Student: The site on this bacterial cupin domain protein features a loop proline set between two cysteines. How does a 73-residue minibinder engage it?

The target: MPKAPAFVVAHLPDLPGTPCPCGTARRAFAEVESFPATVHLTEIAATAKVHYHKTLTETYVVQECDDDAFIELDGQAHPVRPGTAILISPGTRHRAVGKMKVIIFCTPKFDPNDEWFD

The starting binder: NALLLNRDLGNYSPEQKREIRRLERKIEKLQDFIIALVRDMWKNGGSERQEEIAAEAKERLAELDEELRKVLQ

Here is the predicted structure of the unmutated complex.
Amino acid sequence: MPKAPAFVVAHLPDLPGTPCPCGTARRAFAEVESFPATVHLTEIAATAKVHYHKTLTETYVVQECDDDAFIELDGQAHPVRPGTAILISPGTRHRAVGKMKVIIFCTPKFDPNDEWFD
Amino acid sequence: NALLLNRDLGNYSPEQKREIRRLERKIEKLQDFIIALVRDMWKNGGSERQEEIAAEAKERLAELDEELRKVLQ
């Protein structure tokens, strides 16, 4: 079994951007086998379609956002500001509305196939 | 699945309601196109051309979002 590294350092803004439906994601630590999660910097440029995950839990930490931005959670609008943290369990219908930059802690590791729509 | 969160459409004229529905249809179609394209790029390794198309589509989606926001205001 590979041993866990003592540490791994990434500067998220410098990572390659990966297209996602509403913007661009920069994902760290996918290759760190011993770490059960991924850490993302996601820039949302257009309003997302409401979706949910069957397995993934996402924790959002808002870094930047427009004044009227919010996160919709199971049909309820929740205004956000820098520093807002949101734990989103599997099954919760959600989307970002408005422009924002969000750190997303995704556990287990990100799986692009775990995105479902009603 | 429109952007009509918590909105009482009773406050809009028939003309405004038609415009809202028109924009919602455009937005949904474009969102579905982008989702399908991004999924294909994830599955097959994405080309530079596909990245350009996705970026253009997202820019257009952002324009539609703004247009709808103005009608809803």

Tutor: That is target Pro21, and binder Ile34, Ile35, Val38 and Lys58 gather around it. The binder's two helices also reach the target loops around Thr47 and Pro112. All structures and binding outcomes here are computed predictions, not measurements. Each trial mutates the incumbent, meaning the best binder so far.

Student: The first trial makes Asn6 to Ser, Gln31 to Phe and Lys58 to Arg. Asn6 grazes target Gly75 and Ala77. The others hydrogen-bond to the target backbone, Gln31 at Thr47 and Lys58 at Cys20 and Gly23. Is binding unchanged?

Tutor: No, predicted binding goes down sharply, and no reliable pose emerges. Phenylalanine cannot make glutamine's side-chain hydrogen bond, which may contribute.

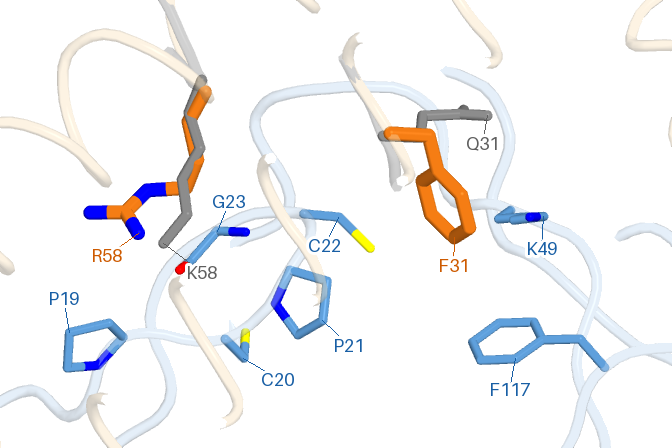
Lys58 to Arg and Gln31 to Phe, with old side chains gray, new ones orange, and target residues, including Pro21 and Lys49, blue. The close-ups each come from a single predicted structure, whose polar contacts are dashed; only those that persist from model to model count as bonds in the text.

Student: Next come Ala2 to Glu, Glu28 to Lys and Arg69 to Leu. The originals brush target Arg95, Lys49 and Asp68, respectively. Is an improvement predicted?

Tutor: No, a large step backward, with the binder's placement uncertain. Charge may matter: Lys28 could repel target Lys49, and Leu69 offers target Asp68 no positive partner.

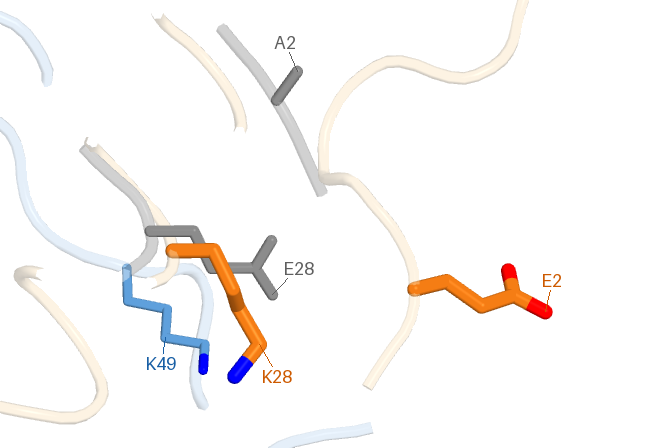
Ala2 to Glu and Glu28 to Lys, overlaid on the earlier pose with target Lys49.

Student: Binder Arg39 hydrogen-bonds to the backbone of target Glu115, and Lys58 to the proline loop. Would Arg39 to Ile with Lys58 to Tyr make a stronger or weaker candidate?

Tutor: Weaker, the prediction suggests, and without a dependable pose. Giving up both residues' backbone bonds is a plausible cause.

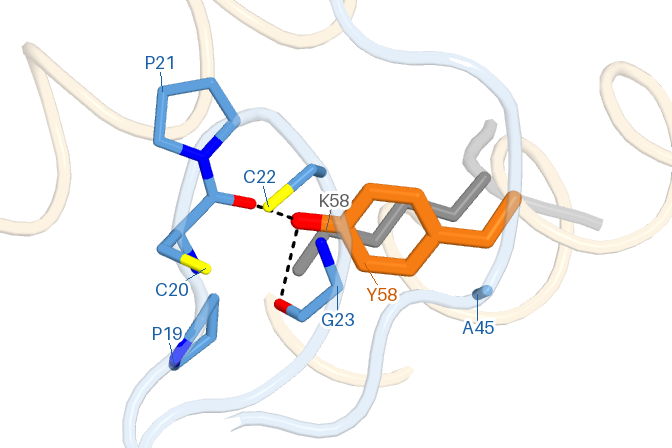
Lys58 to Tyr beside target Cys20, Pro21 and Gly23.

Student: Take Ala2 to Gln, Glu28 to Trp and Arg39 to Trp, at positions facing target Arg95, Lys49 and Glu115. Is affinity expected to increase?

Tutor: No, a large decrease is expected. No convincing complex forms, so I can only suspect the added bulk or the loss of arginine's bond.

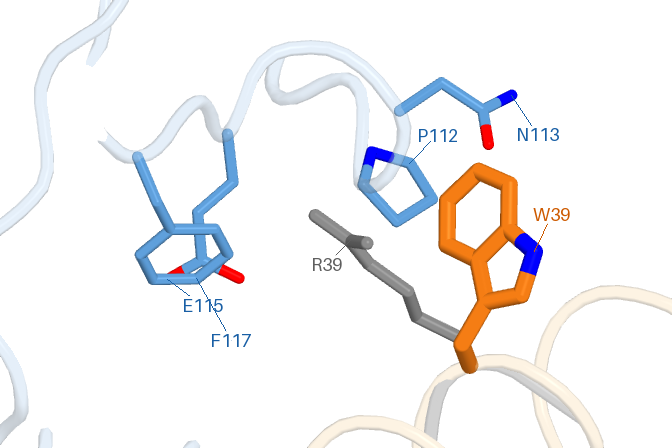
Arg39 to Trp, overlaid on the earlier pose near target Pro112, Asn113 and Glu115.

Student: Binder Glu51, in the second helix, has no lasting target contact. After Glu51 to Asp, does the binder attach better?

Tutor: No, it is predicted to attach far less well, with no settled pose. The contacts don't explain this, though aspartate generally suits helices less than glutamate does.

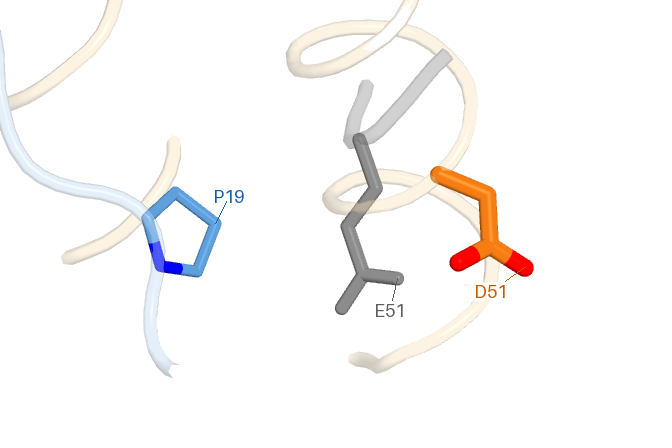
Glu51 to Asp, overlaid on the earlier pose near target Pro19.

Student: Lys58 to Ile, alone, replaces the side chain that bonds to target Cys20 and Gly23 and leans on Pro21. Should it go into affinity maturation?

Tutor: Yes, it seems to boost predicted binding, and this becomes the incumbent. Ile58 rests on target Gly23 and binder Ala54 gains target Pro19, although binder Trp42 loses target Thr18 and Arg27. Glycine leaves the backbone accessible, and a compact nonpolar group can probably cover it without the cost of burying a charge.

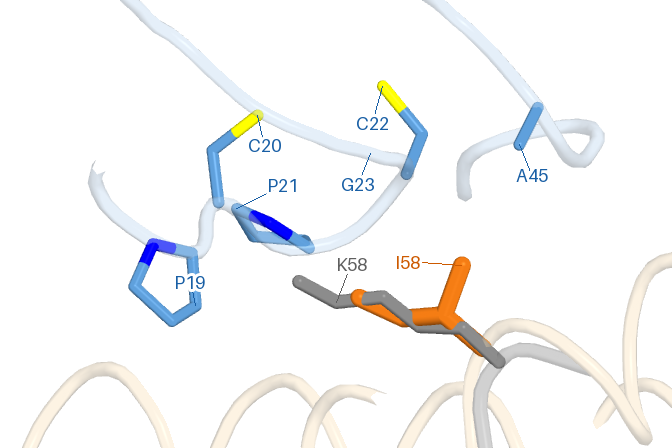
Lys58 to Ile beside target Cys20, Pro21 and Gly23.

Student: Binder Ile35 lies against target Pro21, Lys49 and Phe117, while binder Ala62 skims target Ala45 and Ala46. Do Ile35 to Lys and Ala62 to Ile leave binding unchanged?

Tutor: No, computed binding falls steeply, leaving no trustworthy pose. Lys35 might repel target Lys49, or Ile62 might crowd the target's alanines.

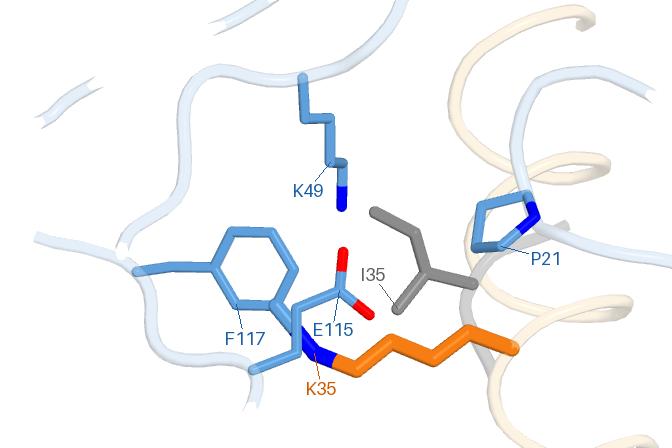
Ile35 to Lys among target Pro21, Lys49 and Phe117.

Student: In the incumbent, loop residue Ala2 makes a backbone hydrogen bond to target Arg95. Is Ala2 to Ile a predicted improvement?

Tutor: No, roughly equal, so the incumbent stays. Ile2 keeps no regular target contact, suggesting that the bond contributes little.

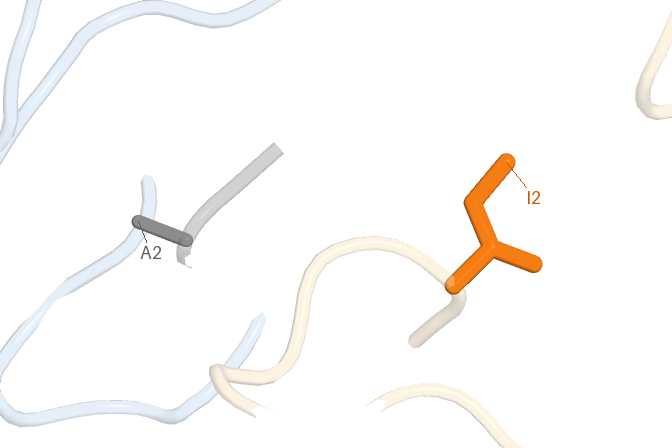
Ala2 to Ile, with the old binder overlaid on the new pose and no target residue close enough to draw.

Student: Consider Arg39 to Gln, Ile58 to Thr and Ala62 to Met, where the originals meet target Glu115, Gly23 and, faintly, Ala45 and Ala46. Stronger or weaker?

Tutor: Much weaker, by the prediction, and the pose is unresolved. Glutamine shortens the reach at 39 and threonine offers less nonpolar surface at 58, but any of the three could be responsible.

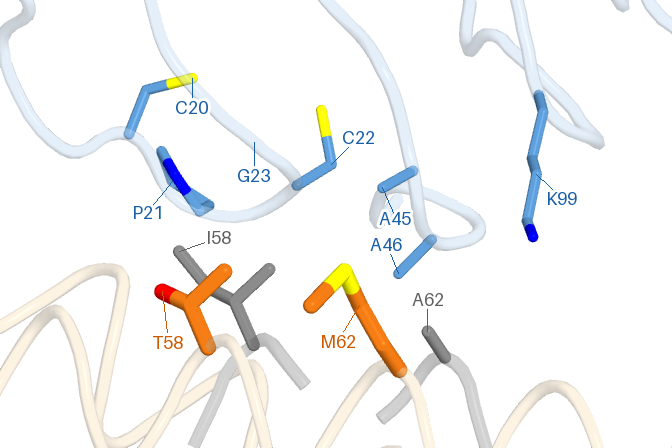
Ile58 to Thr and Ala62 to Met near target Gly23, Ala45 and Ala46.

Student: Next are Glu28 to Trp, Trp42 to Glu and Ala62 to Tyr. Trp42 sits against target Phe110 and Pro112, while the others only brush target Lys49 and the two alanines. Should we expect higher affinity?

Tutor: No, a large decrease is expected. Trp28 finds no stable partner, Glu42 keeps only target Pro112, and Tyr62 reaches target Ala45 and Lys99. A charge beside the nonpolar proline may cost more than the new contacts repay.

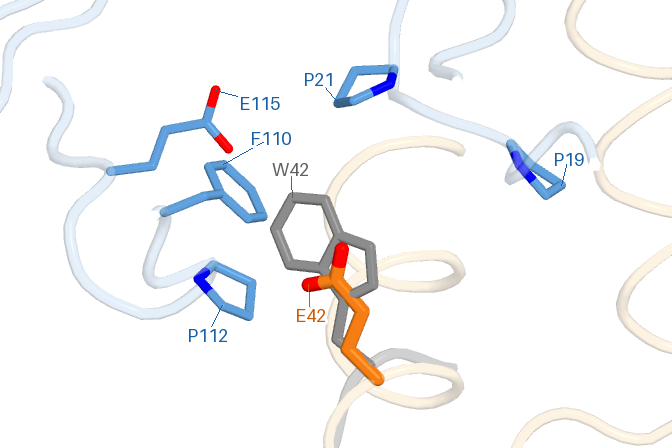
Trp42 to Glu beside target Phe110 and Pro112.

Student: Binder Leu5 lies on target Glu72 and Gly75, Ala2 bonds to target Arg95, and Ala62 still skims the alanines. After Ala2 to Lys, Leu5 to Thr and Ala62 to Phe, is attachment better?

Tutor: No, modelled attachment is poorer. Lys2 has no persistent contact, Thr5 retains only target Glu72, and Phe62 meets target Lys99. Reduced packing at 5 or extra bulk at 62 could explain it.

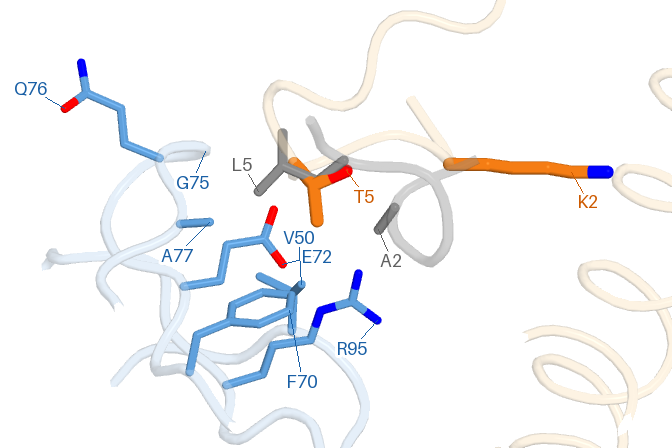
Leu5 to Thr and Ala2 to Lys with target Glu72, Gly75 and Arg95.

Student: What about Ile35 to Gln, Ala55 to Arg and Leu61 to Ile? Ile35 touches target Pro21, Lys49 and Phe117, Ala55 has no regular partner, and Leu61 touches target Ala46. Should these go forward?

Tutor: Yes, together they raise predicted binding and give a new incumbent. Gln35 hydrogen-bonds to target Glu115 while keeping Phe117. Arg55 bonds to the backbone of target Gly17 and lies against Pro19, and Ile61 stays on target Ala46. Binder Gln31 gains target Ala48, while binder Asp65 loses its packing against target Thr47. The added hydrogen bonds may help, but no mutation can take individual credit.

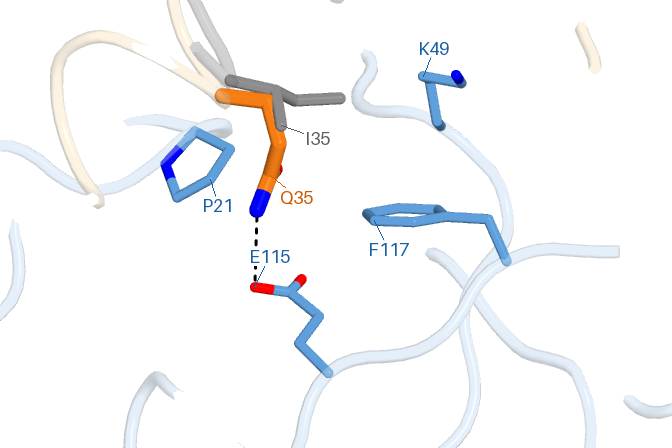
Ile35 to Gln among target Lys49, Glu115 and Phe117.

Student: Binder Gln31 and Asp65 both hydrogen-bond to target Thr47, and Gln35 to target Glu115. Do Gln31 to Gly, Gln35 to Asn and Asp65 to Lys leave binding unchanged?

Tutor: No, predicted binding drops greatly, with no credible pose. Removing one side chain, shortening another and reversing the third's charge probably dismantles those bonds.

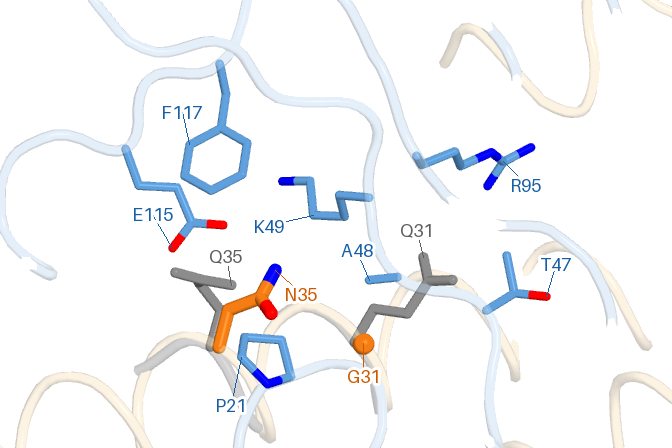
Gln35 to Asn and Gln31 to Gly, overlaid on the earlier pose near target Thr47, Lys49 and Glu115.

Student: Then come Ala54 to Arg, Ile58 to Leu and Ile61 to Leu, at positions resting on target Pro19, Gly23 and Ala46. Is that predicted to beat the incumbent?

Tutor: No, it is roughly equal and is not kept. Arg54 adds bonds to the target backbone at Cys20 and Gly23, Leu58 shifts to target Cys22, and Leu61 keeps target Ala46. The first helix gains contacts with the proline loop, but binder Trp42, Glu51 and Arg55 lose target Phe110, Pro19 and Gly17, respectively. Gains and losses may cancel.

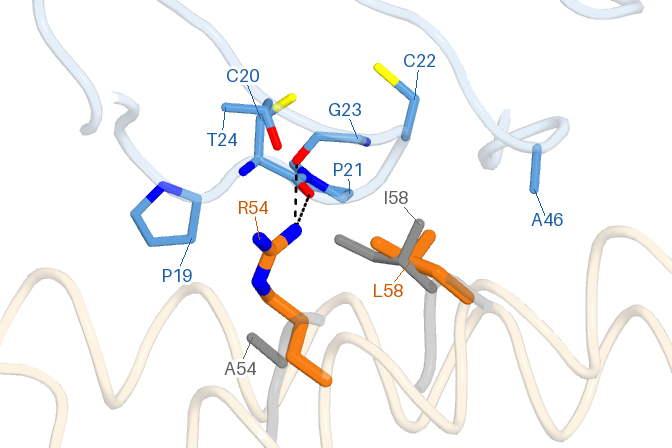
Ile58 to Leu and Ala54 to Arg along target Pro19 through Thr24.

Student: Binder Trp42 covers target Phe110 and Pro112, while its neighbor Lys43 has no consistent contact. After Trp42 to Gln and Lys43 to Leu, does the binder attach better?

Tutor: Yes, it is predicted to, and it becomes the incumbent. Both new residues press against target Pro112. Binder Gln31 leaves target Lys49 and engages Thr47 more fully, binder Gln35 picks up that lysine, and both Gln35 and binder Arg39 lose their bonds to target Glu115. Leucine plausibly suits the nonpolar proline ring, though neither mutation is tested alone.

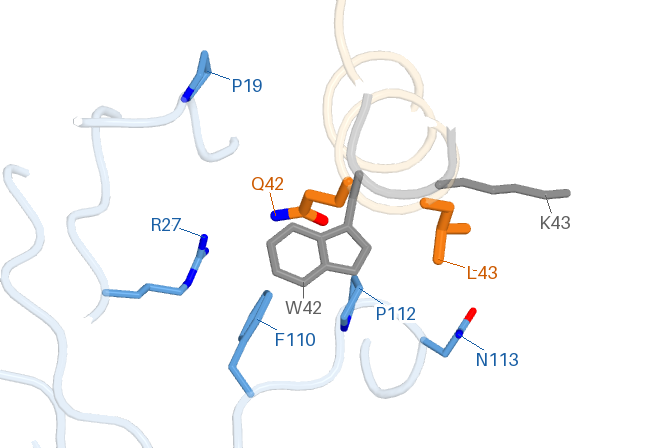
Trp42 to Gln and Lys43 to Leu near target Phe110, Pro112 and Asn113.

Student: Now Leu3 to Tyr, Asp32 to Ser and Ala62 to Val. Asp32 forms a salt bridge with target Lys49. Leu3 grazes target Thr47, Glu72 and Arg95, and Ala62 grazes target Ala45, Ala46 and Lys99. A stronger or weaker candidate?

Tutor: Far weaker, it seems from the prediction, with no clear placement. Serine cannot keep the salt bridge, and the two enlargements may add crowding.

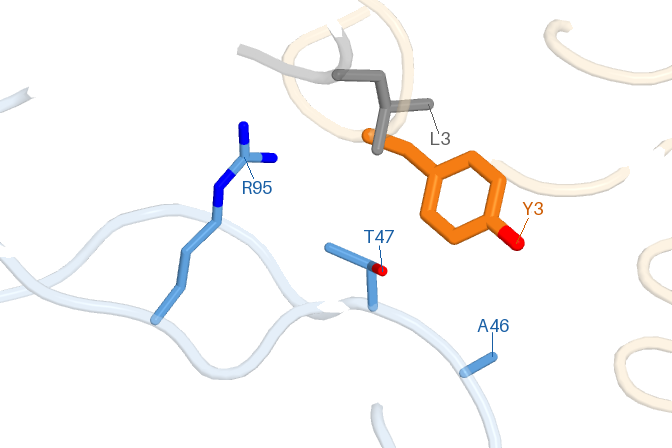
Leu3 to Tyr near target Ala46, Thr47 and Arg95.

Student: Binder Gln31 bonds to target Thr47, Glu51 now rests on target Pro19, and Ala62 keeps its glancing contacts. Are Gln31 to Leu, Glu51 to Met and Ala62 to Val expected to increase affinity?

Tutor: No, a large decrease is expected, and the pose is unreliable. Leucine lacks glutamine's hydrogen-bonding amide, but Val62, shared with the previous trial, is also a suspect.

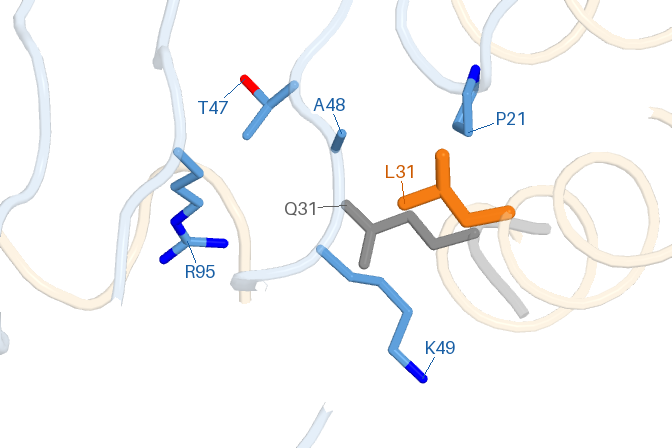
Gln31 to Leu beside target Thr47, Ala48 and Lys49.

Student: Binder Ile58 rests on target Gly23. Does Ile58 to Glu belong in affinity maturation?

Tutor: No, it seems to undermine predicted binding severely. Glu58 still touches target Gly23 and even hydrogen-bonds to its backbone. However, binder Gln31 trades some of its hold on target Thr47 for Lys49, and binder Leu5 loses target Gly75. One new bond probably cannot pay for stripping water from a carboxylate.

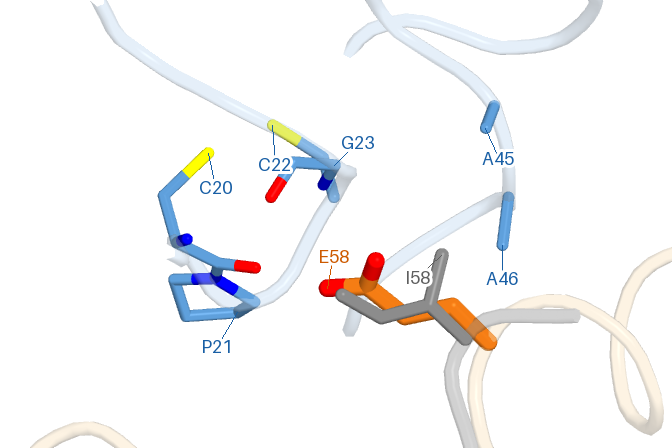
Ile58 to Glu beside target Cys22, Gly23 and Ala45.

Student: Which design comes out best overall?

Tutor: The one carrying Lys58 to Ile, Ile35 to Gln, Ala55 to Arg, Leu61 to Ile, Trp42 to Gln and Lys43 to Leu. It is predicted to bind far better than the start, with a confidently modelled interface.

Its sequence: NALLLNRDLGNYSPEQKREIRRLERKIEKLQDFIQALVRDMQLNGGSERQEEIAREAIERIAELDEELRKVLQ

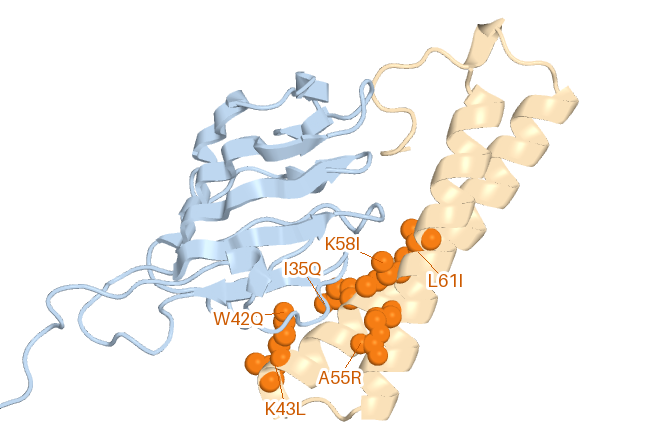
The whole final complex, with the target pale blue, the binder pale orange and the side chains that differ from the start as orange spheres.

Student: So what does this target want from a binder?

Tutor: The predictions favor mostly nonpolar cover for the proline loop. Binder Ile34 and Val38 lie on target Pro21, and binder Val38, Met41, Glu51 and Ala54 surround target Pro19. The clearest evidence is at binder position 58, over target Gly23, where single mutations put isoleucine above lysine and far above glutamate.

Around target Thr47, they favor polar partners. Binder Gln31 and Asp65 supply hydrogen bonds, while binder Asp32 and Arg69 form salt bridges with target Lys49 and Asp68. Binder Ile61 covers target Ala46, and binder Gln35 lies against target Lys49 and Phe117.

At target Pro112, they favor binder Gln42 and Leu43 as a pair, with binder Arg39 bonding to that proline's backbone and to target Asn113. Binder Leu5 adds nonpolar packing around target Glu72 and Gly75.

They argue against charge at binder position 58 and aspartate at 51. Less certainly, since these mutations always come with others, they also disfavor enlarging Ala62 or replacing the polar side chains at 31, 32, 39 and 65.